# How substitutions change an antibody's fit to a Corynebacterium Nudix hydrolase domain

This antibody Fv covers a surface of a Corynebacterium Nudix hydrolase domain-containing protein where acidic loops surround exposed strands and hydrophobic side chains, with a helix along one edge.

Target: MSENPTSPSSTADISEIVAIVLRDTHGRVLVIRATSTPEFVLPFGSIDTTIDPARAAQLIAHEAVRAVIDMSKLRRLATYVSSAANGAPETIHAHVYVYEEEISVAHPDKEIAELAWVDPAAPDVEIAPLLKERVFPAL

Starting Fv: VH: EVKLVESGGGLVKPGGSLKLSCTASGITVRFNIMSWVRQIPEKRLEWVASIRSFLSTNYPDSVKGRFTISRDNVRNILYLQMSSLRSEDTALYYCARLSKRGYWGQGTLVTVSS VL: DIVMTQAAFSNPVTLGTSASISCRSTKSLLNDYGITPLYWYLQKPGQSPQLLIYQVSKRASGVPDRFSSSGSGTDFTLRISRVEAEDVGVYYCAQNLNGLWTFGGGTKLEIK

Here is the predicted structure of the unmutated complex.
């Protein structure tokens, strides 16, 4: 027992994603839902190690919801560690950014079944625990 | 433990089509950048496709327009749809995550011959 | 396309001694973010490739510290200290500077 973390088995793999907080003119936060899940989440995407996470947030905003954002208005909120959905044994490191300007969106990605704008203090849709318990309180 | 298991290879005539599958366990394909890489035995490795979140895809010129990478997020399966196949597409096709903690399947053989 | 060049064979080495394998790219692999996406893979006989090194010098999980790699720009070197019989295989370098991967032709490690 003297390993630095829990002994890294092949099942303790880490996946890295970037997520972005986008707001409308009413201060509501954009959340999205994939066809296969009931929970709403921030727009997110996988990253590789060759790109800056802030640049990844810009690309993800465009890919997911066609939002064009100004990098100078991104602020890093935090990195959160959670378990993967669907029971996979991997650990997710989510790098969350906040866009410091109000924005509108268009044309969801085909993987997105629904968009919603939610009040982070009183969300009216089922949102993922990480978002409800960690991200929204920190905004 | 991560496992990637390819299937769907076989013999096909030039100009034909074939769809490869990769069943993944231990990682979630939509949270990772996934790739297909091919190899003629004892020859070089050739990358042929990558996919990341929201269906962003990349291909080399040699297969662009003929090959399509896709995934099923519910079943956690990666696909490679190949069309207009040529004899030079004959290879062992690997499903892989190439970076950080790399994972490769065993490969599935595609033979393009008249 | 960025071409990655390797010699087809290493200099033969005695078990327990060091080996070095070179890789050269036709273009600098340093990206706008100060990252060099240069990778090393080992393919042992009859097996799938396995990742050894990413970002020039970072060892993949489970790779022994006798594997190391250095270099910058266009010239890169993989070093194996205390070569073991299990190290026999073909070593490939690869790059992903712009999302379009290319692999070197591979270098077969030979043991005297």
């Amino acid at each position: 027992m003297s390993e630095n973390p829990t002994s890294p088995s092949s099942t303790a793999d880490i996946s890295e994603i970037v997520a972005i907080v986008l707001r409308d003119t009413h201060g509501r936060v954009l959340v999205i839902r994939a066809t296969s899940t009931p929970e709403f989440v921030l727009p997110f995407g996988s990253i590789d190690t060759t790109i800056d996470p802030a640049r990844a947030a810009q690309l993800i905003a465009h890919e997911a919801v066609r939002a064009v954002i100004d990098m100078s208005k991104l602020r890093r909120l935090a990195t959160y560690v959670s378990s993967a959905a669907n029971g996979a044994p991997e650990t997710i490191h989510a790098h969350v950014y906040v866009y410091e300007e109000e924005i509108s969106v268009a044309h969801p990605d085909k993987e997105i079944a629904e968009l919603a704008w939610v009040d982070p203090a009183a969300p009216d849709v089922e949102i993922a625990p990480l978002l409800k318990e960690r991200v929204f309180p920190a905004l | 433990e991560v496992k990637l298991v390819e299937s769907g290879g076989g013999l096909v005539k030039p100009g034909g089509s074939l769809k490869l599958s990769c069943t993944a366990s231990g990682i979630t394909v939509r949270f990772n950048i996934m790739s297909w890489v091919r190899q003629i035995p004892e020859k070089r490795l050739e990358w042929v496709a990558s996919i990341r979140s929201f269906l962003s895809t990349n291909y080399p010129d040699s297969v662009k327009g003929r090959f399509t990478i896709s995934r099923d997020n519910v079943r956690n399966i990666l696909y490679l749809q190949m069309s207009s196949l040529r004899s030079e597409d004959t290879a062992l096709y690997y499903c892989a995550r190439l970076s950080k903690r790399g994972y490769w399947g065993q490969g599935t053989l595609v033979t393009v011959s008249s | 396309d960025i071409v990655m060049t390797q010699a087809a064979f290493s200099n033969p080495v005695t078990l327990g001694t060091s080996a070095s394998i070179s890789c050269r790219s036709t273009k600098s692999l340093l990206n706008d973010y100060g990252i060099t996406p240069l990778y090393w893979y080992l393919q042992k006989p009859g097996q799938s490739p396995q990742l050894l090194i990413y970002q020039v010098s970072k060892r993949a999980s489970g790779v022994p510290d006798r594997f190391s790699s250095s270099g910058s720009g266009t010239d890169f070197t993989l070093r194996i200290s205390r070569v073991e019989a299990e190290d026999v295989g073909v070593y490939y370098c690869a790059q992903n500077l712009n999302g379009l991967w290319t692999f070197g032709g591979g270098t077969k490690l030979e043991i005297k």

All structures and binding effects here are computed rather than measured, so they may be mistaken. Numbering is sequential along each chain. Antibody residues are marked heavy or light, and all others belong to the target. Each variant is built on and compared with the reference, the best design so far.

## Variant 1

Heavy p.Gly26Ser/p.Phe54Leu/p.Arg97Leu with light p.Asn31Ser is evaluated for binding and is predicted to hurt it. Heavy Leu54 in CDR-H2 still reaches Phe44 and Ala64 but misses Ile32, Asp109 and Ile112. Heavy Leu97 cannot replace the arginine's salt bridge to Asp13, light Ser31 loses the hydrogen bond to the Thr50 backbone, and heavy Ser26 holds nothing. Any of these could contribute, and the start remains the reference.

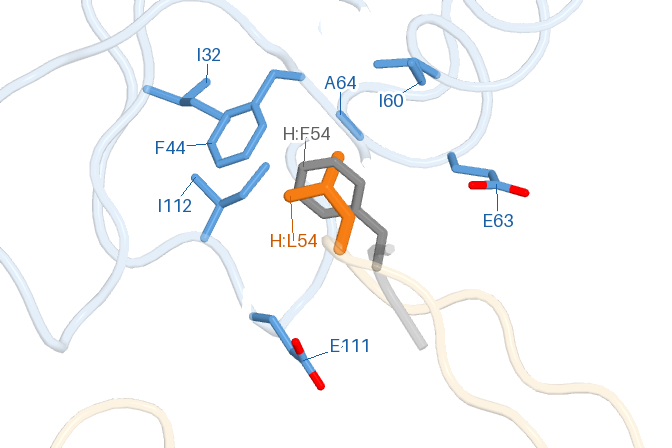
Heavy p.Phe54Leu near Ile32, Phe44 and Ala64, with the old side chain gray, the new one orange and target residues blue. Each close-up shows one of several predicted models, with close polar atoms joined by dashes; the text follows the consensus of the predictions, so the two can differ.

## Variant 2

It seems that heavy p.Ile27Arg/p.Arg52Lys/p.Ser53Val with light p.Tyr39Pro, placed in the reference, is very unfavorable to predicted binding. No reliable pose emerges, so explanations are guesses. Heavy Arg52 paired with Glu63, which a shorter lysine may reach less easily. Heavy Ser53 bonded to the Ser46 backbone, and valine has no hydroxyl. Proline could also distort the light chain.

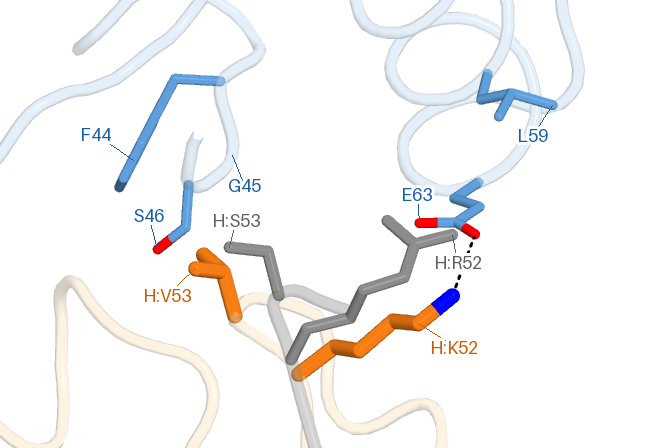
Heavy p.Arg52Lys/p.Ser53Val near Gly45, Ser46 and Glu63.

## Variant 3

With heavy p.Tyr103Arg and light p.Tyr33Asn, the modelled interaction is essentially undisturbed. Heavy position 103 lets go of Asp13, and light Asn33 keeps Ile51 but leaves Asp52 and Arg55. New backbone bonds from heavy Phe31 and Asn32 to Ser46 may compensate, along with a salt bridge from heavy Arg52 to Asp48. The reference stands.

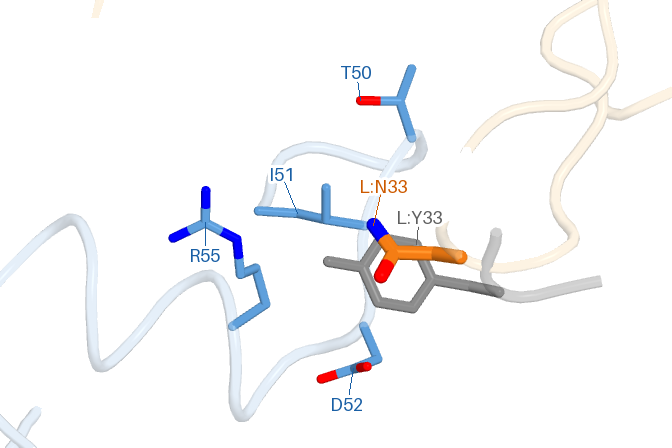
Light p.Tyr33Asn beside Ile51, Asp52 and Arg55.

## Variant 4

For heavy p.Thr28Ile/p.Arg52Tyr/p.Arg97Tyr/p.Lys100Gly, predicted binding points steeply downward, with no dependable pose. The replaced side chains all engaged carboxylates: heavy Thr28 with Glu90, heavy Arg52 with Glu63, heavy Arg97 with Asp13 and heavy Lys100 with Glu16. Removing so much complementarity to an acidic surface is the likely problem.

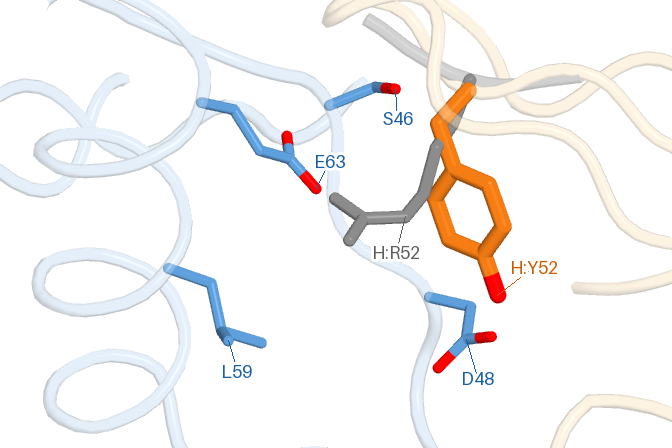
Heavy p.Arg52Tyr laid onto the reference pose near Ser46, Asp48 and Glu63.

## Variant 5

If heavy p.Phe31Tyr/p.Phe54Leu and light p.Tyr33Trp were made, binding would be expected to stay about the same. Heavy Tyr31 preserves the ring's packing against Ile17, Phe44 and Ile92. Heavy Leu54 retains only Ala64, and light Trp33 covers Asp52 and Arg55 without Ile51. The reference stays, and the result suggests that heavy Leu54 alone does not explain variant 1.

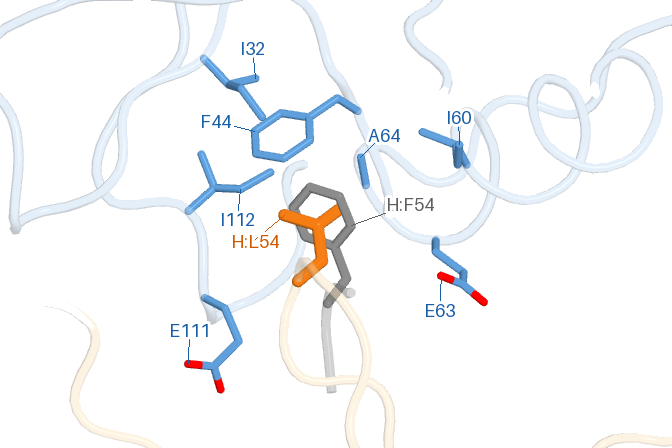
Heavy p.Phe54Leu near Phe44, Ala64 and Ile112.

## Variant 6

Evaluating heavy p.Phe54Gln/p.Leu55Phe/p.Lys100Tyr with light p.Tyr33Arg shows that it helps predicted binding, and it becomes the reference. The pose shifts and the CDR-H2 neighbors trade roles. Heavy Phe55 now lies against Ile32, Glu63, Ala64, Asp109 and Ile112, while heavy Gln54 bonds to the Glu111 backbone.

Heavy Tyr100 exchanges the Glu16 salt bridge for packing on Ile14. Light Arg33, a good hydrogen bond donor, reaches the backbone of Thr49 and Ile51. Heavy Phe31, Asn32 and Arg52 gain backbone bonds to Ser46, apparently helping offset the loss of heavy Ser53's bond there and heavy Arg71's bridge to Glu111.

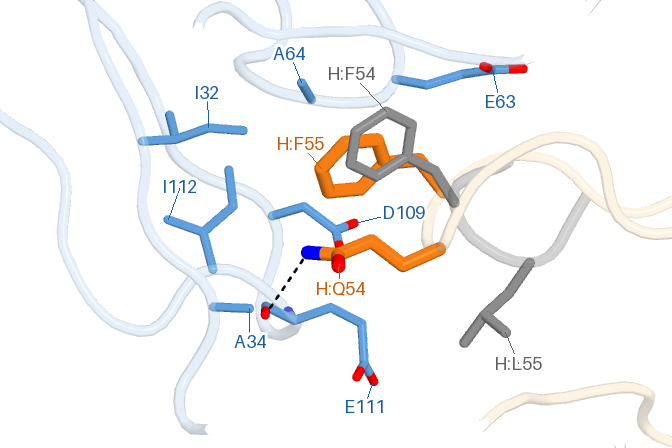
Heavy p.Phe54Gln/p.Leu55Phe among Ile32, Ala64, Glu111 and Ile112.

## Variant 7

Placed in the reference, heavy p.Arg30Glu with light p.Pro37Val/p.Val56Ala seems favorable to computed binding and is carried forward. Heavy Glu30 in CDR-H1 still rests on Phe44 and adds a backbone bond to Ser46. Light Val37 keeps the packing on Thr50, which light Gln55 now joins, while light position 56 stays out of contact. These small changes only partly explain the gain.

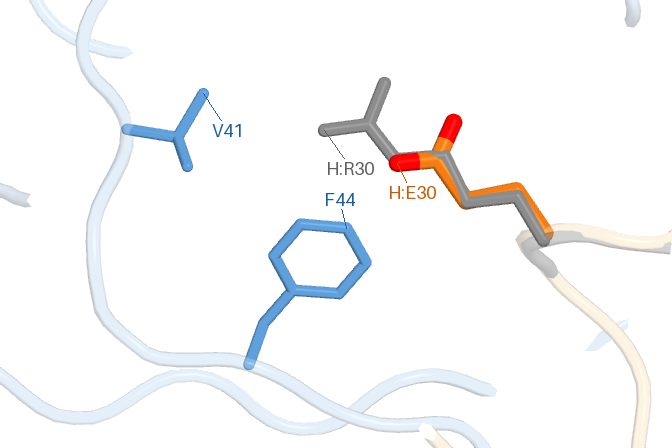
Heavy p.Arg30Glu beside Val41 and Phe44.

## Variant 8

Heavy p.Gly26Glu/p.Asn32Tyr severely undermines the modelled interaction. The compact amide of heavy Asn32 linked Ser15 and Glu90 while its backbone held Ser46. Tyrosine gives up those bonds for one to Asp13, and neighboring heavy Phe31 leaves Ile17, suggesting the ring is too bulky here. Heavy Glu26 makes no lasting contact and may be repelled by Glu90.

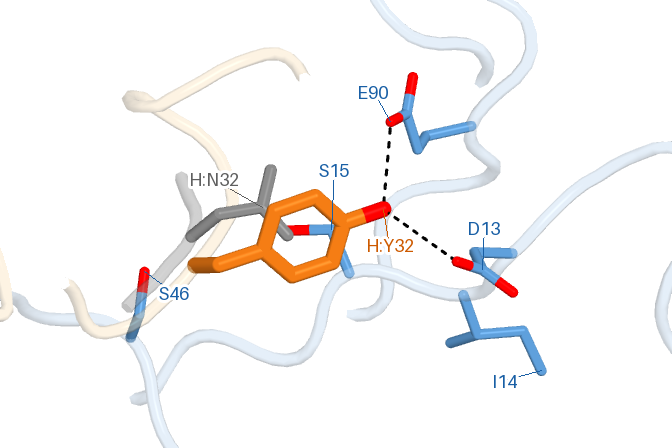
Heavy p.Asn32Tyr near Asp13, Ser15, Ser46 and Glu90.

## Variant 9

For heavy p.Ile33Thr/p.Tyr100Leu/p.Arg101Lys, the predicted direction of binding is downward. Heavy Thr33 swaps packing on Ser46 and Ile47 for hydrogen bonds to Ser46, but heavy residues 30 to 32 lose their backbone bonds there, possibly a poor trade. In CDR-H3, heavy Lys101 keeps the bond to the Thr11 backbone without covering Asp13. Heavy position 100 contributes little contact before or after.

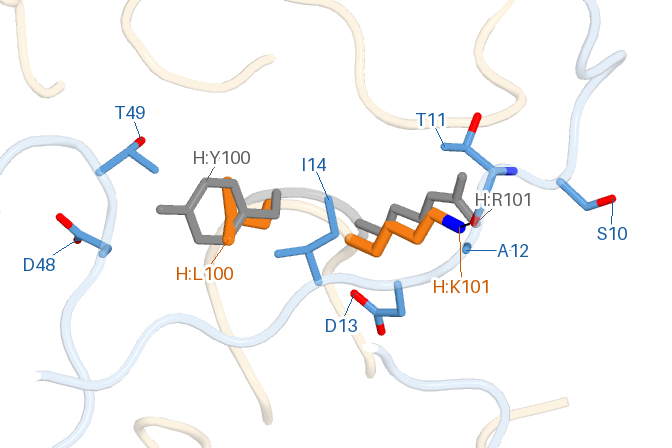
Heavy p.Tyr100Leu/p.Arg101Lys near Thr11, Asp13 and Ile14.

## Variant 10

If heavy p.Phe31Asp/p.Phe55Tyr/p.Arg101Met and light p.Asn31Thr were made, predicted binding would be badly compromised. No trustworthy pose is found. Aspartate would put a charge where heavy Phe31 met Ile17, Phe44 and Ile92, making it a strong suspect. However, the other substitutions also alter residues touching the target, including the backbone partners of Thr11 and Thr50.

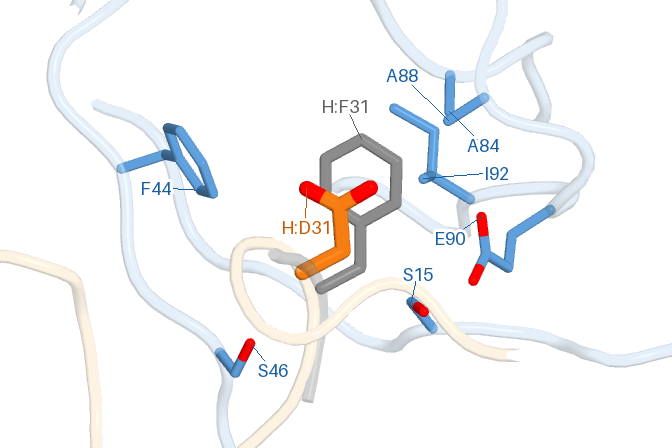
Heavy p.Phe31Asp near Phe44, Glu90 and Ile92.

## Variant 11

Heavy p.Phe31Met/p.Arg52Gly/p.Arg97Val/p.Tyr103Phe, once evaluated, hurts predicted binding greatly. The pose moves, and heavy Met31 leaves the hydrophobic patch for Ala84 and Glu90. Heavy Gly52 loses Glu63 and the bond to Ser46. Heavy Val97 and Phe103, lacking the charge and the hydroxyl respectively, both release Asp13. Several anchors go together, so none can take sole blame.

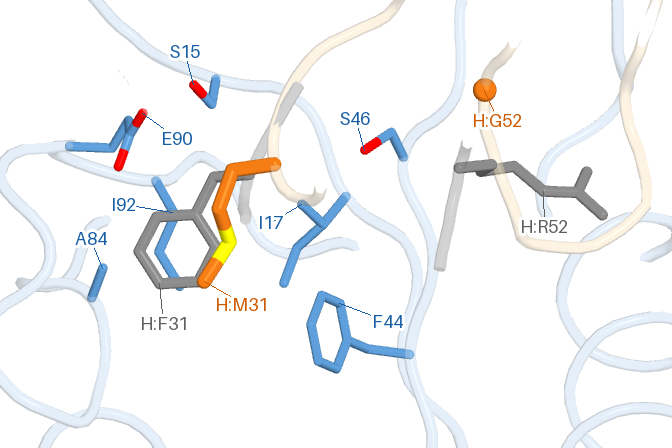
Heavy p.Phe31Met/p.Arg52Gly near Phe44, Ser46, Ala84 and Glu90.

## Variant 12

It seems that heavy p.Phe31Asp/p.Tyr100His/p.Tyr103Lys with light p.Asn31Thr is strongly unfavorable to modelled binding, leaving the pose unresolved. Heavy Asp31 and light Thr31 recur from variant 10, so their effects remain entangled. Charge against the hydrophobic patch is again plausible, though heavy Tyr103's hydrogen bond partner, Asp13, may also be affected.

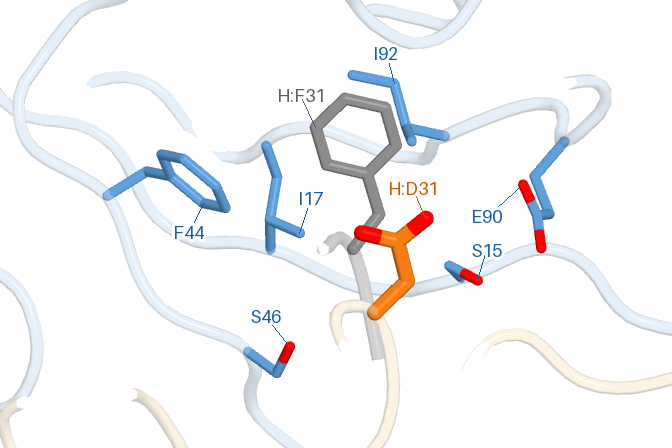
Heavy p.Phe31Asp near Ile17, Phe44 and Ile92.

## Variant 13

Through heavy p.Gln54Leu/p.Asn58Leu, the predicted interaction is reinforced, giving a new reference. Heavy Gln54 had only been resting on Glu111, whereas leucine also reaches Ala34 and Ile112, nonpolar partners that suit it. Heavy Phe55 trades Ile112 for Ile60, and heavy Glu30 loses its bond to Ser46. Heavy position 58 has no stable contact either way, so better packing at heavy 54 is the likelier, though unproven, cause.

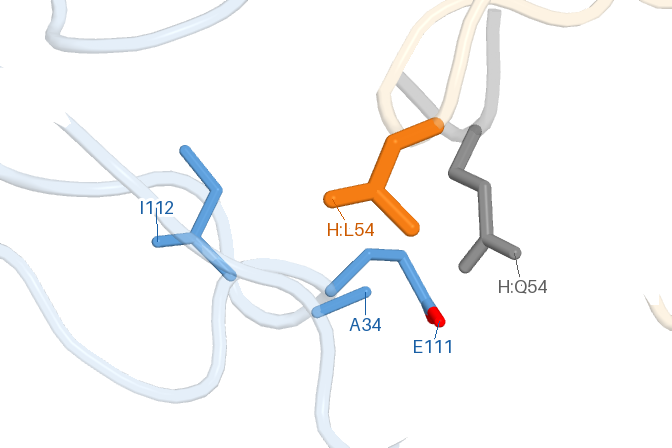
Heavy p.Gln54Leu against Ala34, Glu111 and Ile112.

## Variant 14

For heavy p.Arg52Ser/p.Ser56Tyr, computed binding heads sharply downward. Both original residues held Glu63 in the helix, by a salt bridge and a hydrogen bond. Heavy Ser52 merely rests on Ser46, and heavy Tyr56 only grazes Ile51. Heavy Leu54 also slips off Ala34 and Glu111, suggesting that the grip on Glu63 helps seat CDR-H2.

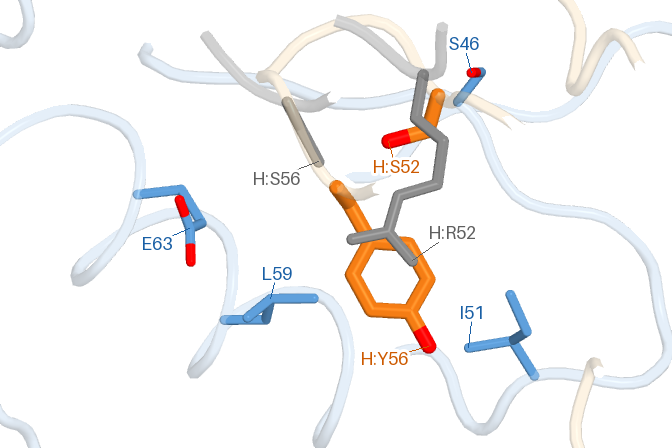
Heavy p.Arg52Ser/p.Ser56Tyr near Ser46, Ile51 and Glu63.

## Variant 15

If heavy p.Asn32Gln/p.Phe55Arg/p.Arg101Glu were made, binding would be expected to suffer heavily. In a shifted pose, heavy Arg55 pairs with Asp109 but abandons Ile60 and Ala64 and approaches the like-charged Arg66. Heavy Gln32 keeps Ser15 and Ser46 but misses Glu90. Heavy Glu101 loses Thr11 and brings negative charge toward Asp13. The new salt bridge apparently cannot repay these costs.

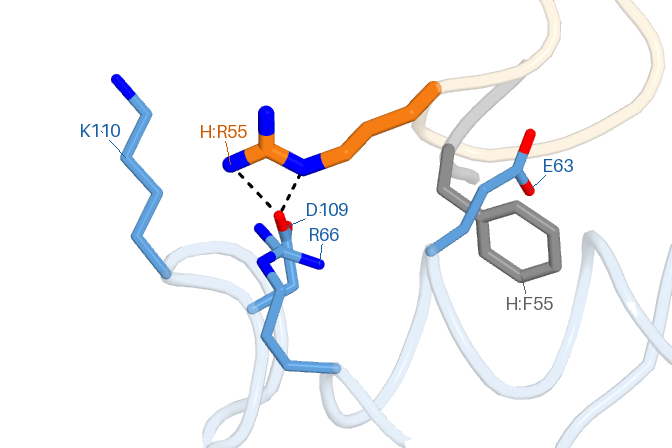
Heavy p.Phe55Arg near Glu63, Arg66 and Asp109, with the old binder laid onto the new pose.

## Variant 16

Heavy p.Leu54Phe/p.Tyr100Val, on evaluation, neither helps nor hurts predicted binding appreciably. Heavy Phe54 keeps the leucine's partners and adds the target's Ile32 and Arg33, while heavy Val100 drops the tyrosine's packing on Asp13 and Ile14. The effects may cancel, or both may be small. The reference is kept.

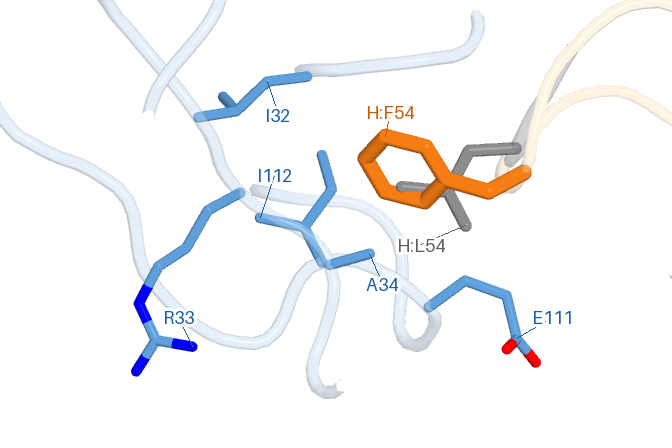
Heavy p.Leu54Phe against Ile32, Arg33, Ala34, Glu111 and Ile112.

## Variant 17

Placed in the reference, heavy p.Thr28Gly/p.Phe31Met/p.Ser53Arg with light p.Arg33Asp seems highly unfavorable to predicted binding. Heavy Gly28 holds Glu90 by backbone alone, and heavy Met31 loses Ile17. Heavy Arg53 bonds to the Phe44 backbone, but its bulk may drive the accompanying shift in pose. Light Asp33 gives up Thr49 and Ile51 and bonds to the backbone of Asp52, itself acidic.

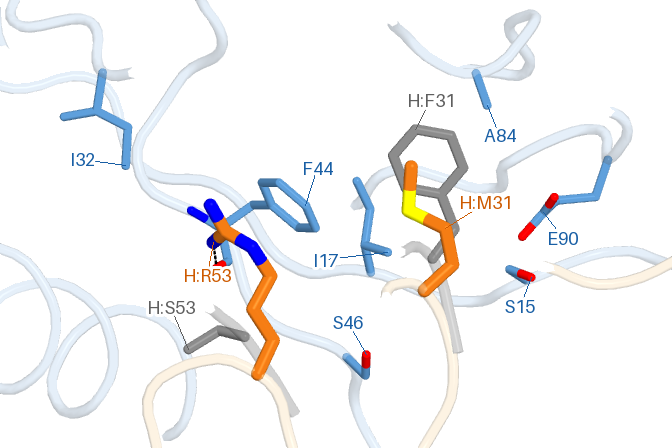
Heavy p.Phe31Met/p.Ser53Arg near Ile17, Phe44 and Ser46.

## What this target wants from a binder

The best design is variant 13, which includes the changes from variants 6 and 7. It has a confidently modelled interface and is predicted to bind far better than the start.

Final Fv: VH: EVKLVESGGGLVKPGGSLKLSCTASGITVEFNIMSWVRQIPEKRLEWVASIRSLFSTLYPDSVKGRFTISRDNVRNILYLQMSSLRSEDTALYYCARLSYRGYWGQGTLVTVSS VL: DIVMTQAAFSNPVTLGTSASISCRSTKSLLNDRGITVLYWYLQKPGQSPQLLIYQASKRASGVPDRFSSSGSGTDFTLRISRVEAEDVGVYYCAQNLNGLWTFGGGTKLEIK

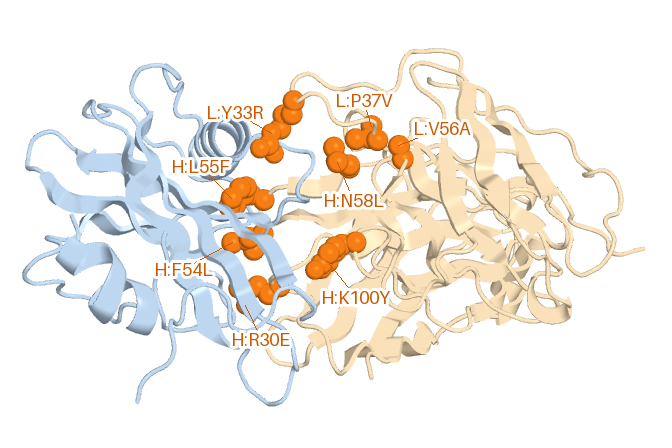
The final complex, with the target pale blue, the binder pale orange and side chains that differ from the start as orange spheres.

No substitution is tested alone, so individual preferences are inferences. The predictions favor an aromatic ring at heavy 31 against Ile17, Phe44 and Ile92, phenylalanine at heavy 55 against Ile60 and Ala64, and leucine or phenylalanine beside it at heavy 54.

Around that packing, they favor well-placed partners for the acidic residues: heavy Arg52 and Ser56 for Glu63, heavy Arg97 and Arg101 at Asp13, and compact, polar heavy Thr28 and Asn32 for Glu90. Backbone bonds to Ser46 and light-chain contacts along Thr49 to Asp52 complete the interface. Heavy 100 and light 33 appear more adaptable.

The predictions argue against charge at heavy 31 or 55, bulky residues at heavy 32, 53 or 56, acids facing Asp13 or Asp52, and removing the arginines that hold Glu63 and Asp13.